# Fitting a nanobody to the helical face of a DUF309 protein

The surface this nanobody covers is built mostly from helices. It offers an acidic stretch, a patch of histidines and nonpolar side chains, and an arginine-bearing edge, with a loop near the N-terminus alongside. It belongs to our target, an archaeal DUF309 domain-containing protein.

Target sequence: MAPLGMSDDELWRAALRHHNACDYHEAHELFEDLWLELGNRADKDIVQALAQADALAVHLETGNLRAAQRLMRQLPQLAAALPDAWRGAELRPLREWVGTVGATIPPQGDVPPAERRPPPSIGERSG

Starting nanobody: QVQLQESGGGLVQPGGSLRLSCTASESILDIKSMGWYRQISGKERELVARIARLMDSADYSDSVKGRFTITRDNTKNTVYLQMNSLKRGDTAVYYCNARIFRGGRNQEIWGQGTQVTVSS

Computed backbone of the complex, before any changes:
Amino acid sequence: MAPLGMSDDELWRAALRHHNACDYHEAHELFEDLWLELGNRADKDIVQALAQADALAVHLETGNLRAAQRLMRQLPQLAAALPDAWRGAELRPLREWVGTVGATIPPQGDVPPAERRPPPSIGERSG
Amino acid sequence: QVQLQESGGGLVQPGGSLRLSCTASESILDIKSMGWYRQISGKERELVARIARLMDSADYSDSVKGRFTITRDNTKNTVYLQMNSLKRGDTAVYYCNARIFRGGRNQEIWGQGTQVTVSS
């Protein structure tokens, strides 16, 4: 029997679950899968921001500061454009985290070692 | 169906250089990652280098860091492995690998392999 593929909604929920479990590499992979499946430019930009925020978390965790620096060429603009909520999830805290952490990563030159907060959880939008 | 074609293997003396190429039958903009694995005789296939699209980074095994460089050329649908300062221990069959995600499924595609022999 052929294995079943994951739907966009299944990818979204799995990516959030891994992100919220601090499994940032796995979350990145799932957000990238979703990014490849989506056709709408605005939706792709949202998911790219999420995938690259998790990639930033991985690079900071593993000390790949040059890769973190390269992400800063696109990620701040993508994150700044994030809506407050999308597909039932609150994205404002992640937008704020990218802005705060990004300010500690100069666009050129060496990236100083520093203690940096990991990204926040992505919670449901509900009262 | 994505197909991968490797080239550039051969015989080289220790300290020499080779450049491997892997050309994909489809645009590599649609591929999650591409990379190189090798199989040294009597050992299991191991990662050599991988370049990932949205990670914007390249990963290398410790044994090749500083000597090997992976790059991609989107206009030619090709990734390259530049191998410098080759050692006898680099002798292996080198396989191109691509990871794609389509129809909700991860797929791995492998090339046929190209022999690299480092010998005097």
């Amino acid at each position: 029997m052929a294995p079943l593929g994951m739907s966009d909604d299944e990818l979204w929920r799995a990516a959030l679950r891994h992100h919220n479990a601090c499994d940032y590499h796995e979350a990145h992979e799932l957000f990238e899968d979703l990014w490849l499946e989506l056709g709408n430019r605005a939706d792709k930009d949202i998911v790219q921001a999420l995938a690259q925020a998790d990639a930033l978390a991985v690079h900071l965790e593993t000390g790949n500061l040059r890769a973190a620096q390269r992400l800063m060429r696109q990620l701040p603009q993508l994150a700044a454009a994030l809506p407050d909520a999308w597909r039932g999830a609150e994205l404002r805290p992640l937008r704020e985290w990218v802005g705060t952490v990004g300010a500690t990563i100069p666009p050129q030159g060496d990236v100083p070692p520093a203690e940096r907060r990991p990204p926040p959880s992505i919670g449901e939008r509900s009262g | 169906q994505v197909q991968l074609q490797e080239s550039g293997g051969g015989l080289v003396q220790p300290g020499g250089s080779l450049r491997l190429s892997c050309t994909a039958s489809e645009s590599i903009l649609d591929i999650k990652s591409m990379g190189w694995y090798r199989q040294i005789s009597g050992k299991e296939r191991e990662l050599v280098a991988r370049i990932a699209r949205l990670m914007d980074s390249a990963d290398y095994s410790d044994s090749v860091k500083g000597r090997f460089t992976i790059t991609r050329d989107n206009t030619k649908n090709t990734v390259y492995l530049q191998m410098n300062s080759l050692k006898r221990g680099d002798t292996a069959v080198y396989y191109c690998n691509a990871r794609i995600f389509r129809g909700g499924r991860n797929q791995e595609i492998w090339g046929q392999g190209t022999q690299v022999t480092v010998s005097s």

Residues are numbered sequentially along each chain, not by an antibody scheme. Every structure and every change in binding here is computed, with nothing measured at the bench.

At the start, the binder's K32 in CDR1 pairs with target E29 and D33. In CDR2, L54 lies against target E32 and W35, while M55 sits among the histidines. CDR3 sets F101 against target L11, D33 and E37. All edits are to the binder, each variant being made from the best design so far and compared with it.

## CDR2 and its surroundings

Binder L54 rests on target E32 and W35, with backbone hydrogen bonds to E32 and Q52. Which way does L54→M move binding?

Result: Sharply upward in the prediction, and the edit is kept. M54 retains target E32 and W35 and adds Q48, though the hydrogen bonds are absent from this model. Its longer, unbranched side chain probably reaches where leucine cannot.

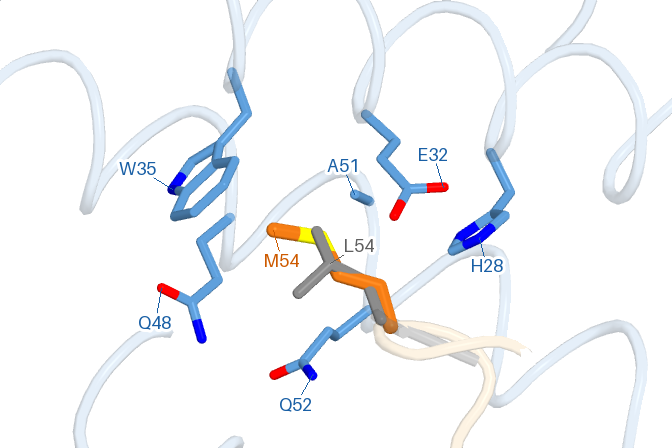
L54→M among target H28, E32, W35, Q48, A51 and Q52, with the old side chain gray, the new one orange and target residues blue. The close-ups each come from a single predicted structure, whose polar contacts are dashed; the text counts only contacts that most of the models share.

Binder S57 grazes target H59, N64, A67 and R70, and R102 in CDR3 just reaches target E37. True or false: S57→E with R102→E favors binding?

Result: False. Predicted binding is far weaker, and both edits are dropped. No reliable pose emerges. Added negative charge may suit this partly acidic surface poorly, but neither edit can be singled out.

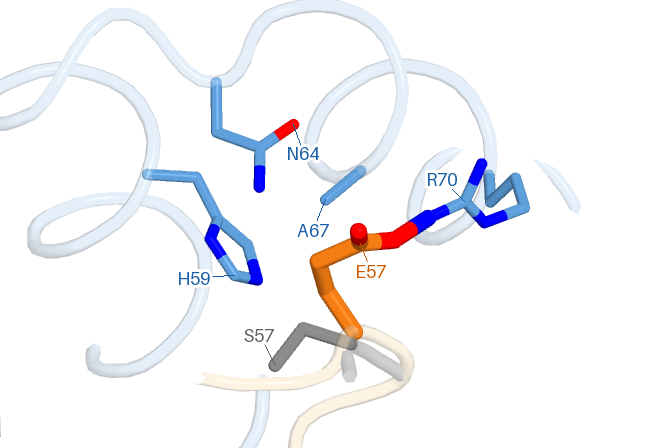
S57→E beside target H59, N64, A67 and R70.

Binder D56 holds target R70 through packing, a salt bridge and a backbone hydrogen bond. Is binding tighter, looser or the same with D56→E?

Result: Tighter, as modelled, so E56 stays. It lies against target R70 and L71, although the salt bridge is gone. The extra methylene may let it settle better along this helix.

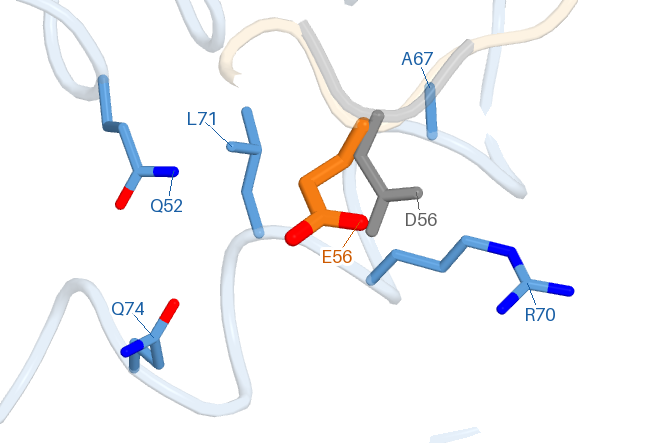
D56→E near target A67, R70, L71 and Q74.

Binder I31, in neighboring CDR1, makes no lasting contact with the target. In which direction does I31→F take binding?

Result: Upward. Computed binding improves, and F31 is carried forward. It makes no lasting contact either, but binder D30 now meets target L36, binder R99 pairs with target E29, and binder N106 hydrogen-bonds to target D33. The ring may act indirectly by positioning the loops.

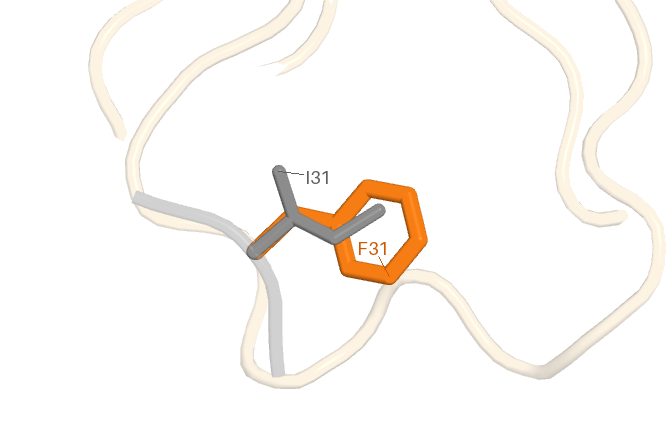
I31→F, with no target residue near enough to draw.

Binder E56 now touches target L71 and makes a backbone hydrogen bond to R70, while binder N106 bonds to target D33. Is it true that E56→D with N106→S favors binding?

Result: No. Expected binding is about the same, and neither edit is adopted. D56 recovers the salt bridge to target R70 and still reaches L71, while S106 only brushes target D33. A gain may offset a loss, but the contacts do not explain why aspartate fares worse in the earlier comparison.

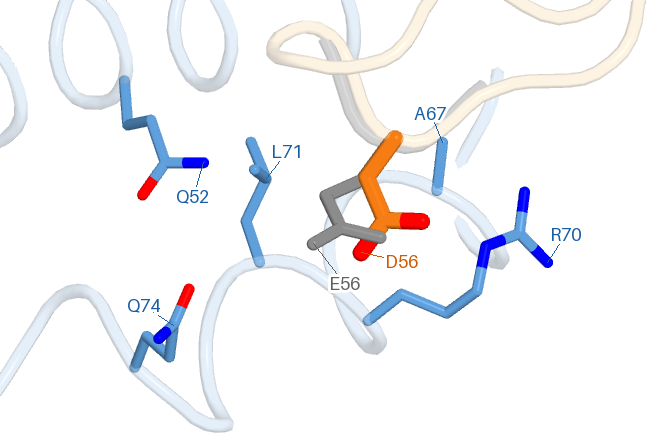
E56→D near target A67, R70, L71 and Q74.

## The histidine patch and the N-terminal loop

Binder M55 nestles against target H28, A55, V58 and H59, with a backbone hydrogen bond to H59. What is your verdict on M55→F: tighter, looser or the same?

Result: Much looser by prediction, so M55 stays. F55 keeps those contacts and adds target H25, but binder R99 loses its salt bridge to target E29. The rigid ring may fit only at a cost to the rest of the interface.

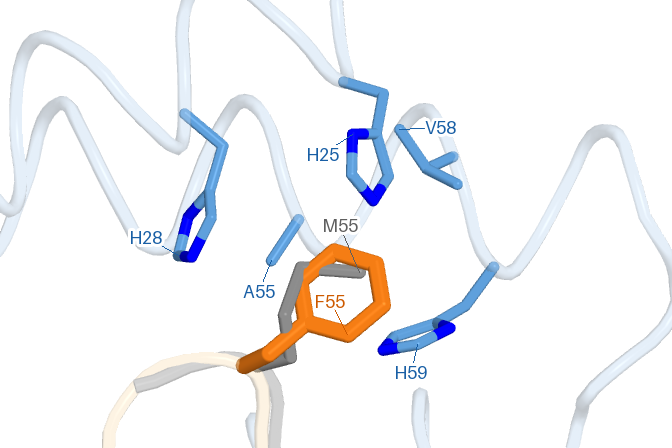
M55→F among target H25, H28, A55, V58 and H59.

In CDR3, binder G104 shares a backbone-to-backbone hydrogen bond with target M6. Does G104→F send binding up, down or nowhere?

Result: Down. Modelled binding deteriorates, and glycine remains. F104 touches target M6, S7, L11 and E37, but the backbone bond disappears, as does the bond from binder N106 to target D33. Glycine's small size and flexibility probably let the two backbones meet.

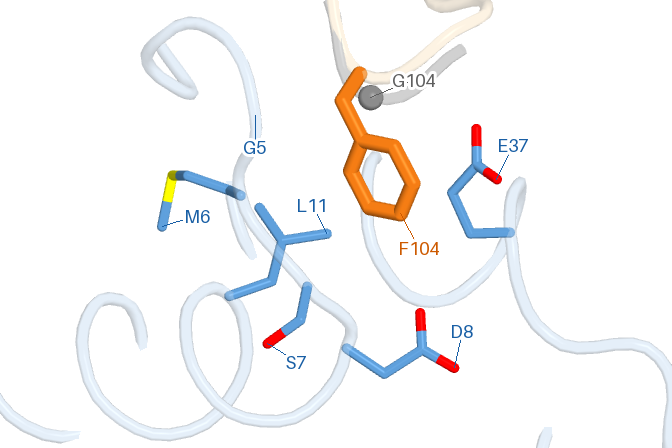
G104→F beside target M6, S7, L11 and E37.

Return to binder M55, lying against target H28, A55, V58 and H59. True or false: M55→I favors binding?

Result: False. It is predicted to disfavor binding strongly and is discarded. I55 misses target V58, and binder M54 loses target H28, A51 and Q52. New links from binder R53 to target E32 and binder G103 to target E37 do not compensate. Branching close to the backbone may disturb both neighboring positions.

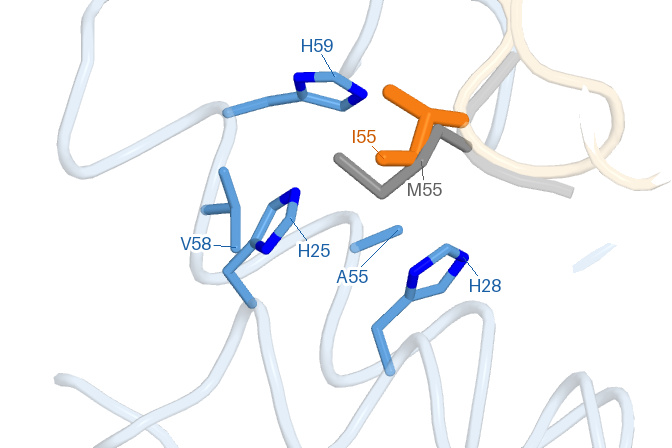
M55→I among target H25, H28, A55, V58 and H59.

Leucine branches one carbon farther out. With binder M55 in that same patch, is M55→L tighter, looser or the same?

Result: Looser in the computation, though less drastically, and methionine is retained. L55 holds target H28, A55 and H59 but also misses V58. With the phenylalanine variant in mind, we can infer that this site prefers reach combined with a slim, flexible shape.

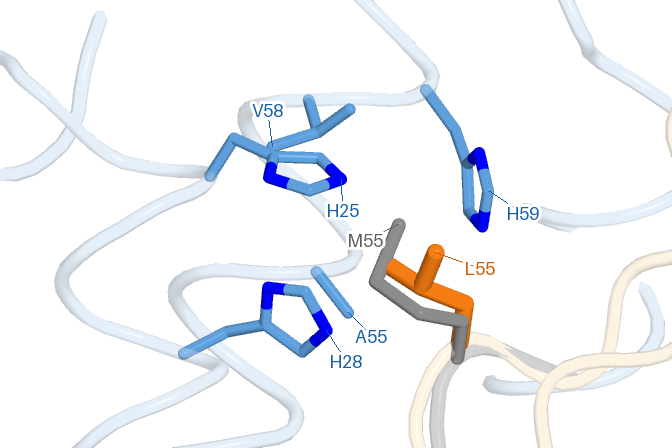
M55→L among target H25, H28, A55, V58 and H59.

In the best design so far, binder M54 spans target H28, E32, W35, Q48, A51 and Q52, and binder M55 occupies the histidine patch. Where does binding go with M54→V and M55→T?

Result: Steeply downward, as predicted, and the pair is set aside. The binder cannot be placed with confidence. Two short, branched side chains probably leave both sites underfilled, though their separate costs are unknown.

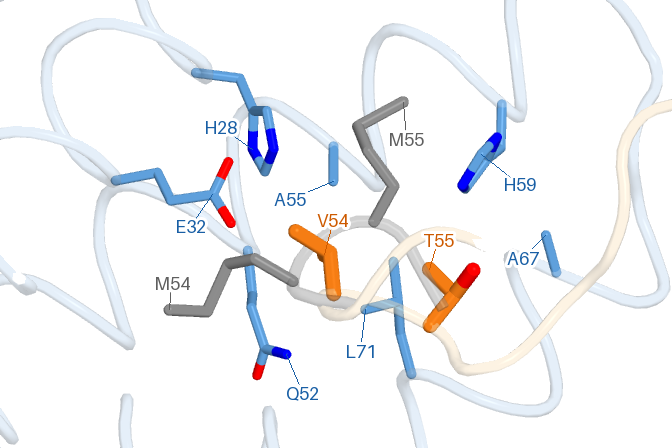
M54→V and M55→T laid onto the earlier pose, near target H28, E32, Q52, A55 and H59.

## Along CDR3

Binder I100 has no persistent target contact. True or false: I100→V favors binding?

Result: False. Predicted binding is essentially unaffected, and I100 stays. Valine also makes no persistent contact, so the missing methyl group seems to matter little.

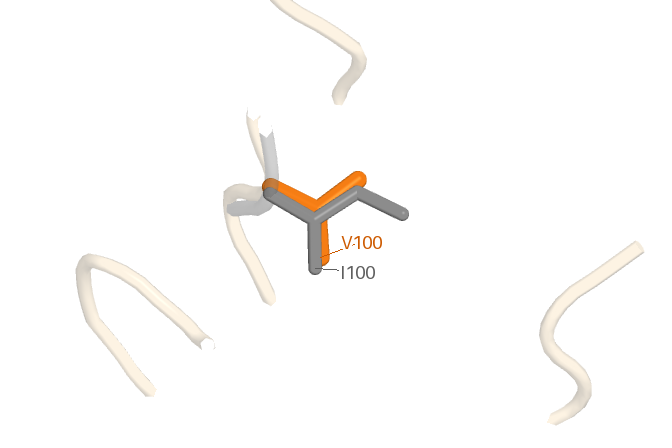
I100→V, with no target residue near enough to draw.

Binder R102 only skims target E37. Does R102→Q make binding tighter, looser or the same?

Result: About the same in the model, so R102 remains. Q102 has no regular contact with the target, which suggests that the arginine's glancing approach to an opposite charge contributes little.

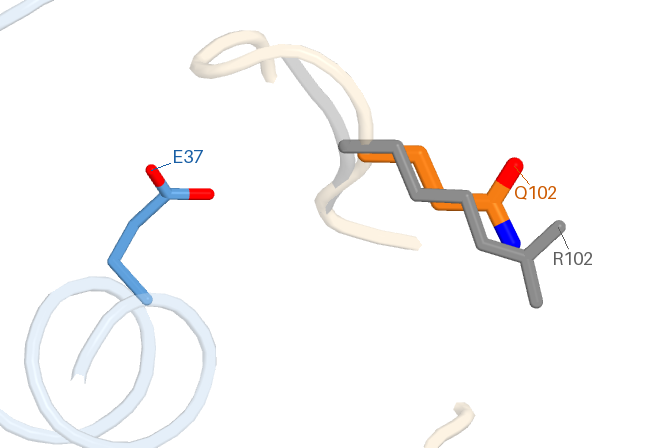
R102→Q beside target E37.

## Around the acidic helix

Binder K32 forms salt bridges with target E29 and D33 and leans on E32 and L36. Binder F101 covers target L11, D33, L36 and E37. Which way does binding move with K32→Q and F101→W?

Result: Far downward in the prediction, and neither edit is kept. The binder shifts, putting Q32 on target W35 and W101 on target W35 and K44. New salt bridges form elsewhere, but binder M54 loses target H28 and A51, and binder D59 approaches the like-charged target E29. Lost charge, added bulk or both could be responsible.

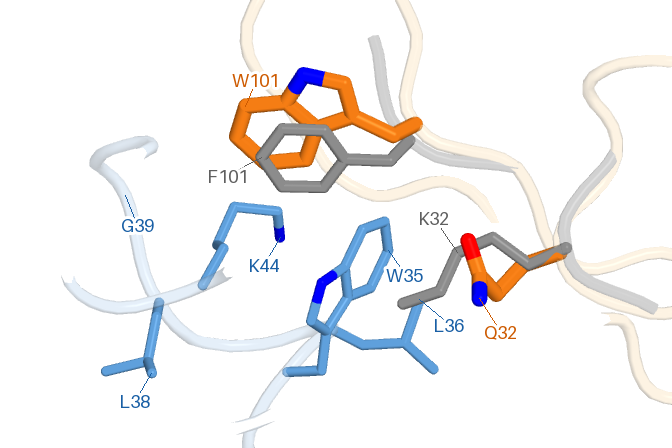
K32→Q and F101→W near target W35, L36 and K44, with the old binder laid onto the new pose.

Now take binder K32 alone, paired with target E29 and D33. Is it true that K32→D favors binding?

Result: No. Computed binding is far weaker, and lysine stays. There is no trustworthy pose to inspect, but an acid facing these two acids would probably replace attraction with repulsion.

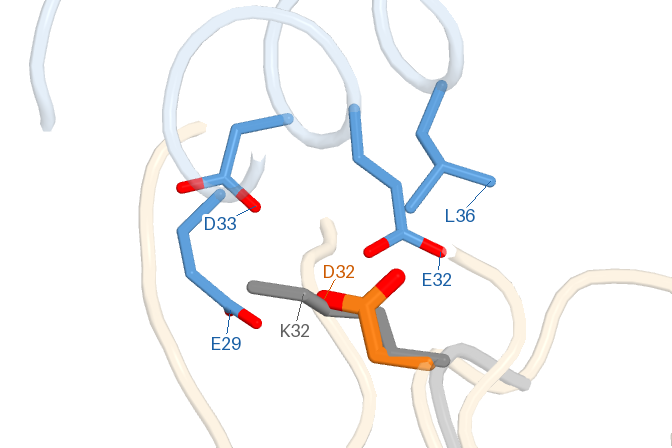
K32→D laid onto the earlier pose, beside target E29, E32, D33 and L36.

Binder K32 bridges those same acids, and binder M55 sits by target H28 and H59. What is the verdict on K32→R with M55→F: tighter, looser or the same?

Result: Looser, as modelled, and both are dropped. In a shifted pose, R32 pairs with target E29, E32 and D33, and F55 adds target H25, but binder M54 loses target H28 and A51. The decline is smaller than with M55→F alone, so arginine may soften it, although K32→R is untested by itself.

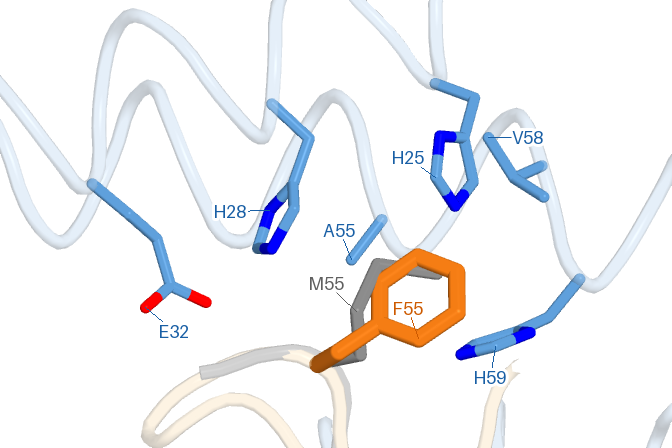
M55→F among target H25, H28, E32, A55, V58 and H59.

Binder K32 engages target E29 and D33, while binder M54 lies among target H28, W35, A51 and their neighbors. In which direction do K32→H and M54→H take binding?

Result: Downward. Expected binding deteriorates greatly, and the variant is discarded. No dependable pose is found. Histidine is mostly uncharged at neutral pH and has a stiff, polar ring, so it may substitute poorly at either position.

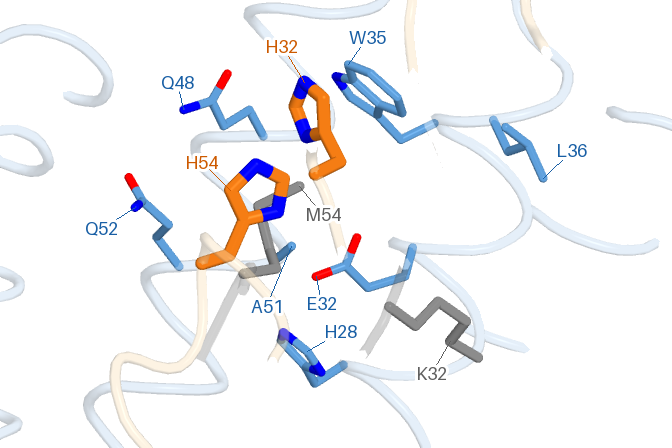
K32→H and M54→H near target H28, E32, W35, L36 and Q52.

Binder M54 touches the target's acidic E32 as well as W35 and A51. True or false: M54→K favors binding?

Result: False. Predicted binding falls steeply, and M54 is retained. The binder's placement is uncertain. Lysine is also long and unbranched, so the likely problem is burying a charge in a partly nonpolar site, even with an acid nearby.

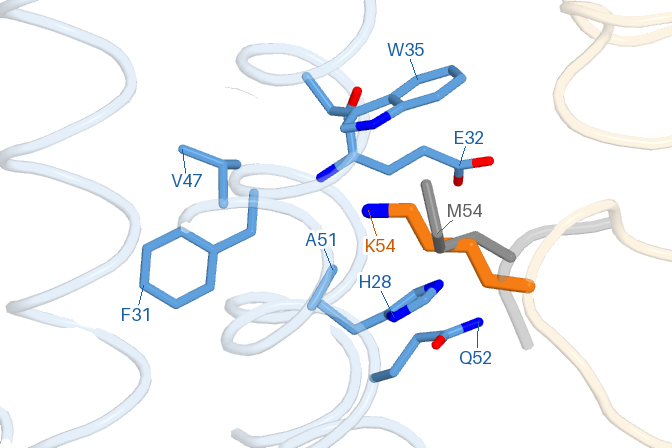
M54→K laid onto the earlier pose, among target H28, F31, E32, W35, V47 and A51.

Binder A58 lightly touches target R70, and binder N106 hydrogen-bonds to target D33. Is binding tighter, looser or the same with A58→T and N106→R?

Result: Tighter by prediction, and both edits are kept. T58 only grazes target N64 and R70. R106 forms salt bridges with target E26 and D33, while binder R99 gives up its bridge to target E29. Arginine's reach and charge plausibly suit this helix, but no variant separates the two edits.

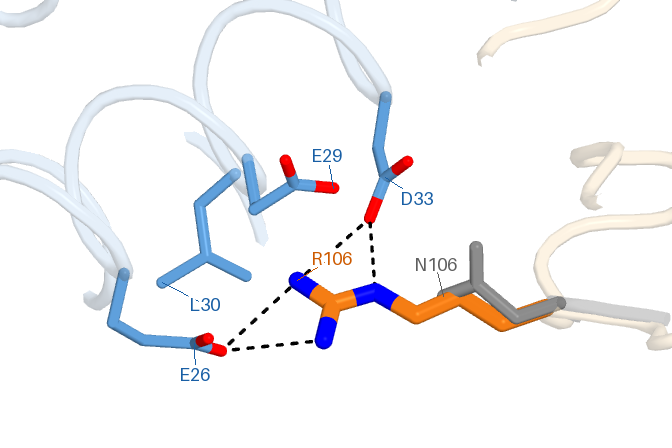
N106→R beside target E26, E29, L30 and D33.

## The whole interface

The best design overall carries I31→F, L54→M, D56→E, A58→T and N106→R. It is predicted to bind far better than the starting nanobody, through a confidently modelled interface.

Final nanobody: QVQLQESGGGLVQPGGSLRLSCTASESILDFKSMGWYRQISGKERELVARIARMMESTDYSDSVKGRFTITRDNTKNTVYLQMNSLKRGDTAVYYCNARIFRGGRRQEIWGQGTQVTVSS

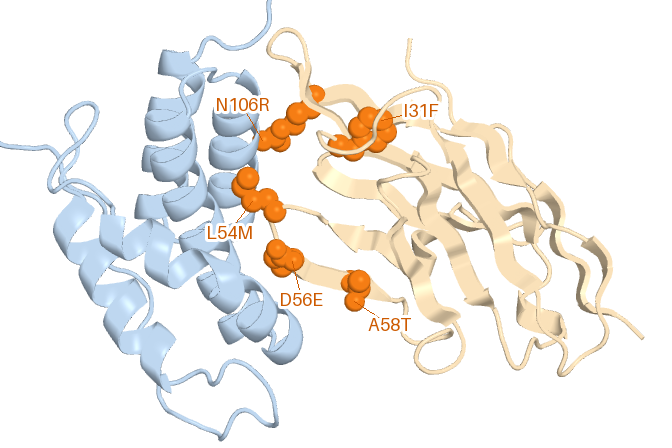
The final complex, with the target pale blue, the binder pale orange and side chains that differ from the start as orange spheres.

So what does this target want? The predictions favor long, flexible, uncharged side chains at binder positions 54 and 55, with one methionine against target W35, Q48 and A51 and the other against target H28, V58 and H59. They also favor positive charge facing the acidic helix: binder K32 at target E29 and D33, and probably binder R106 at target E26 and D33.

Around that core, the favored design keeps F101 against target L11 and E37, and glycine at 104 for the backbone bond to target M6. Phenylalanine at 31 appears to help indirectly, and glutamate at 56 suits the edge by target R70 and R73, though its advantage over aspartate may depend on context.

The predictions argue against branched or aromatic side chains at binder position 55, lysine at 54, an acid at 32 and bulk at 104. Extra contacts at an edited residue are no guarantee of better predicted binding when interactions elsewhere give way.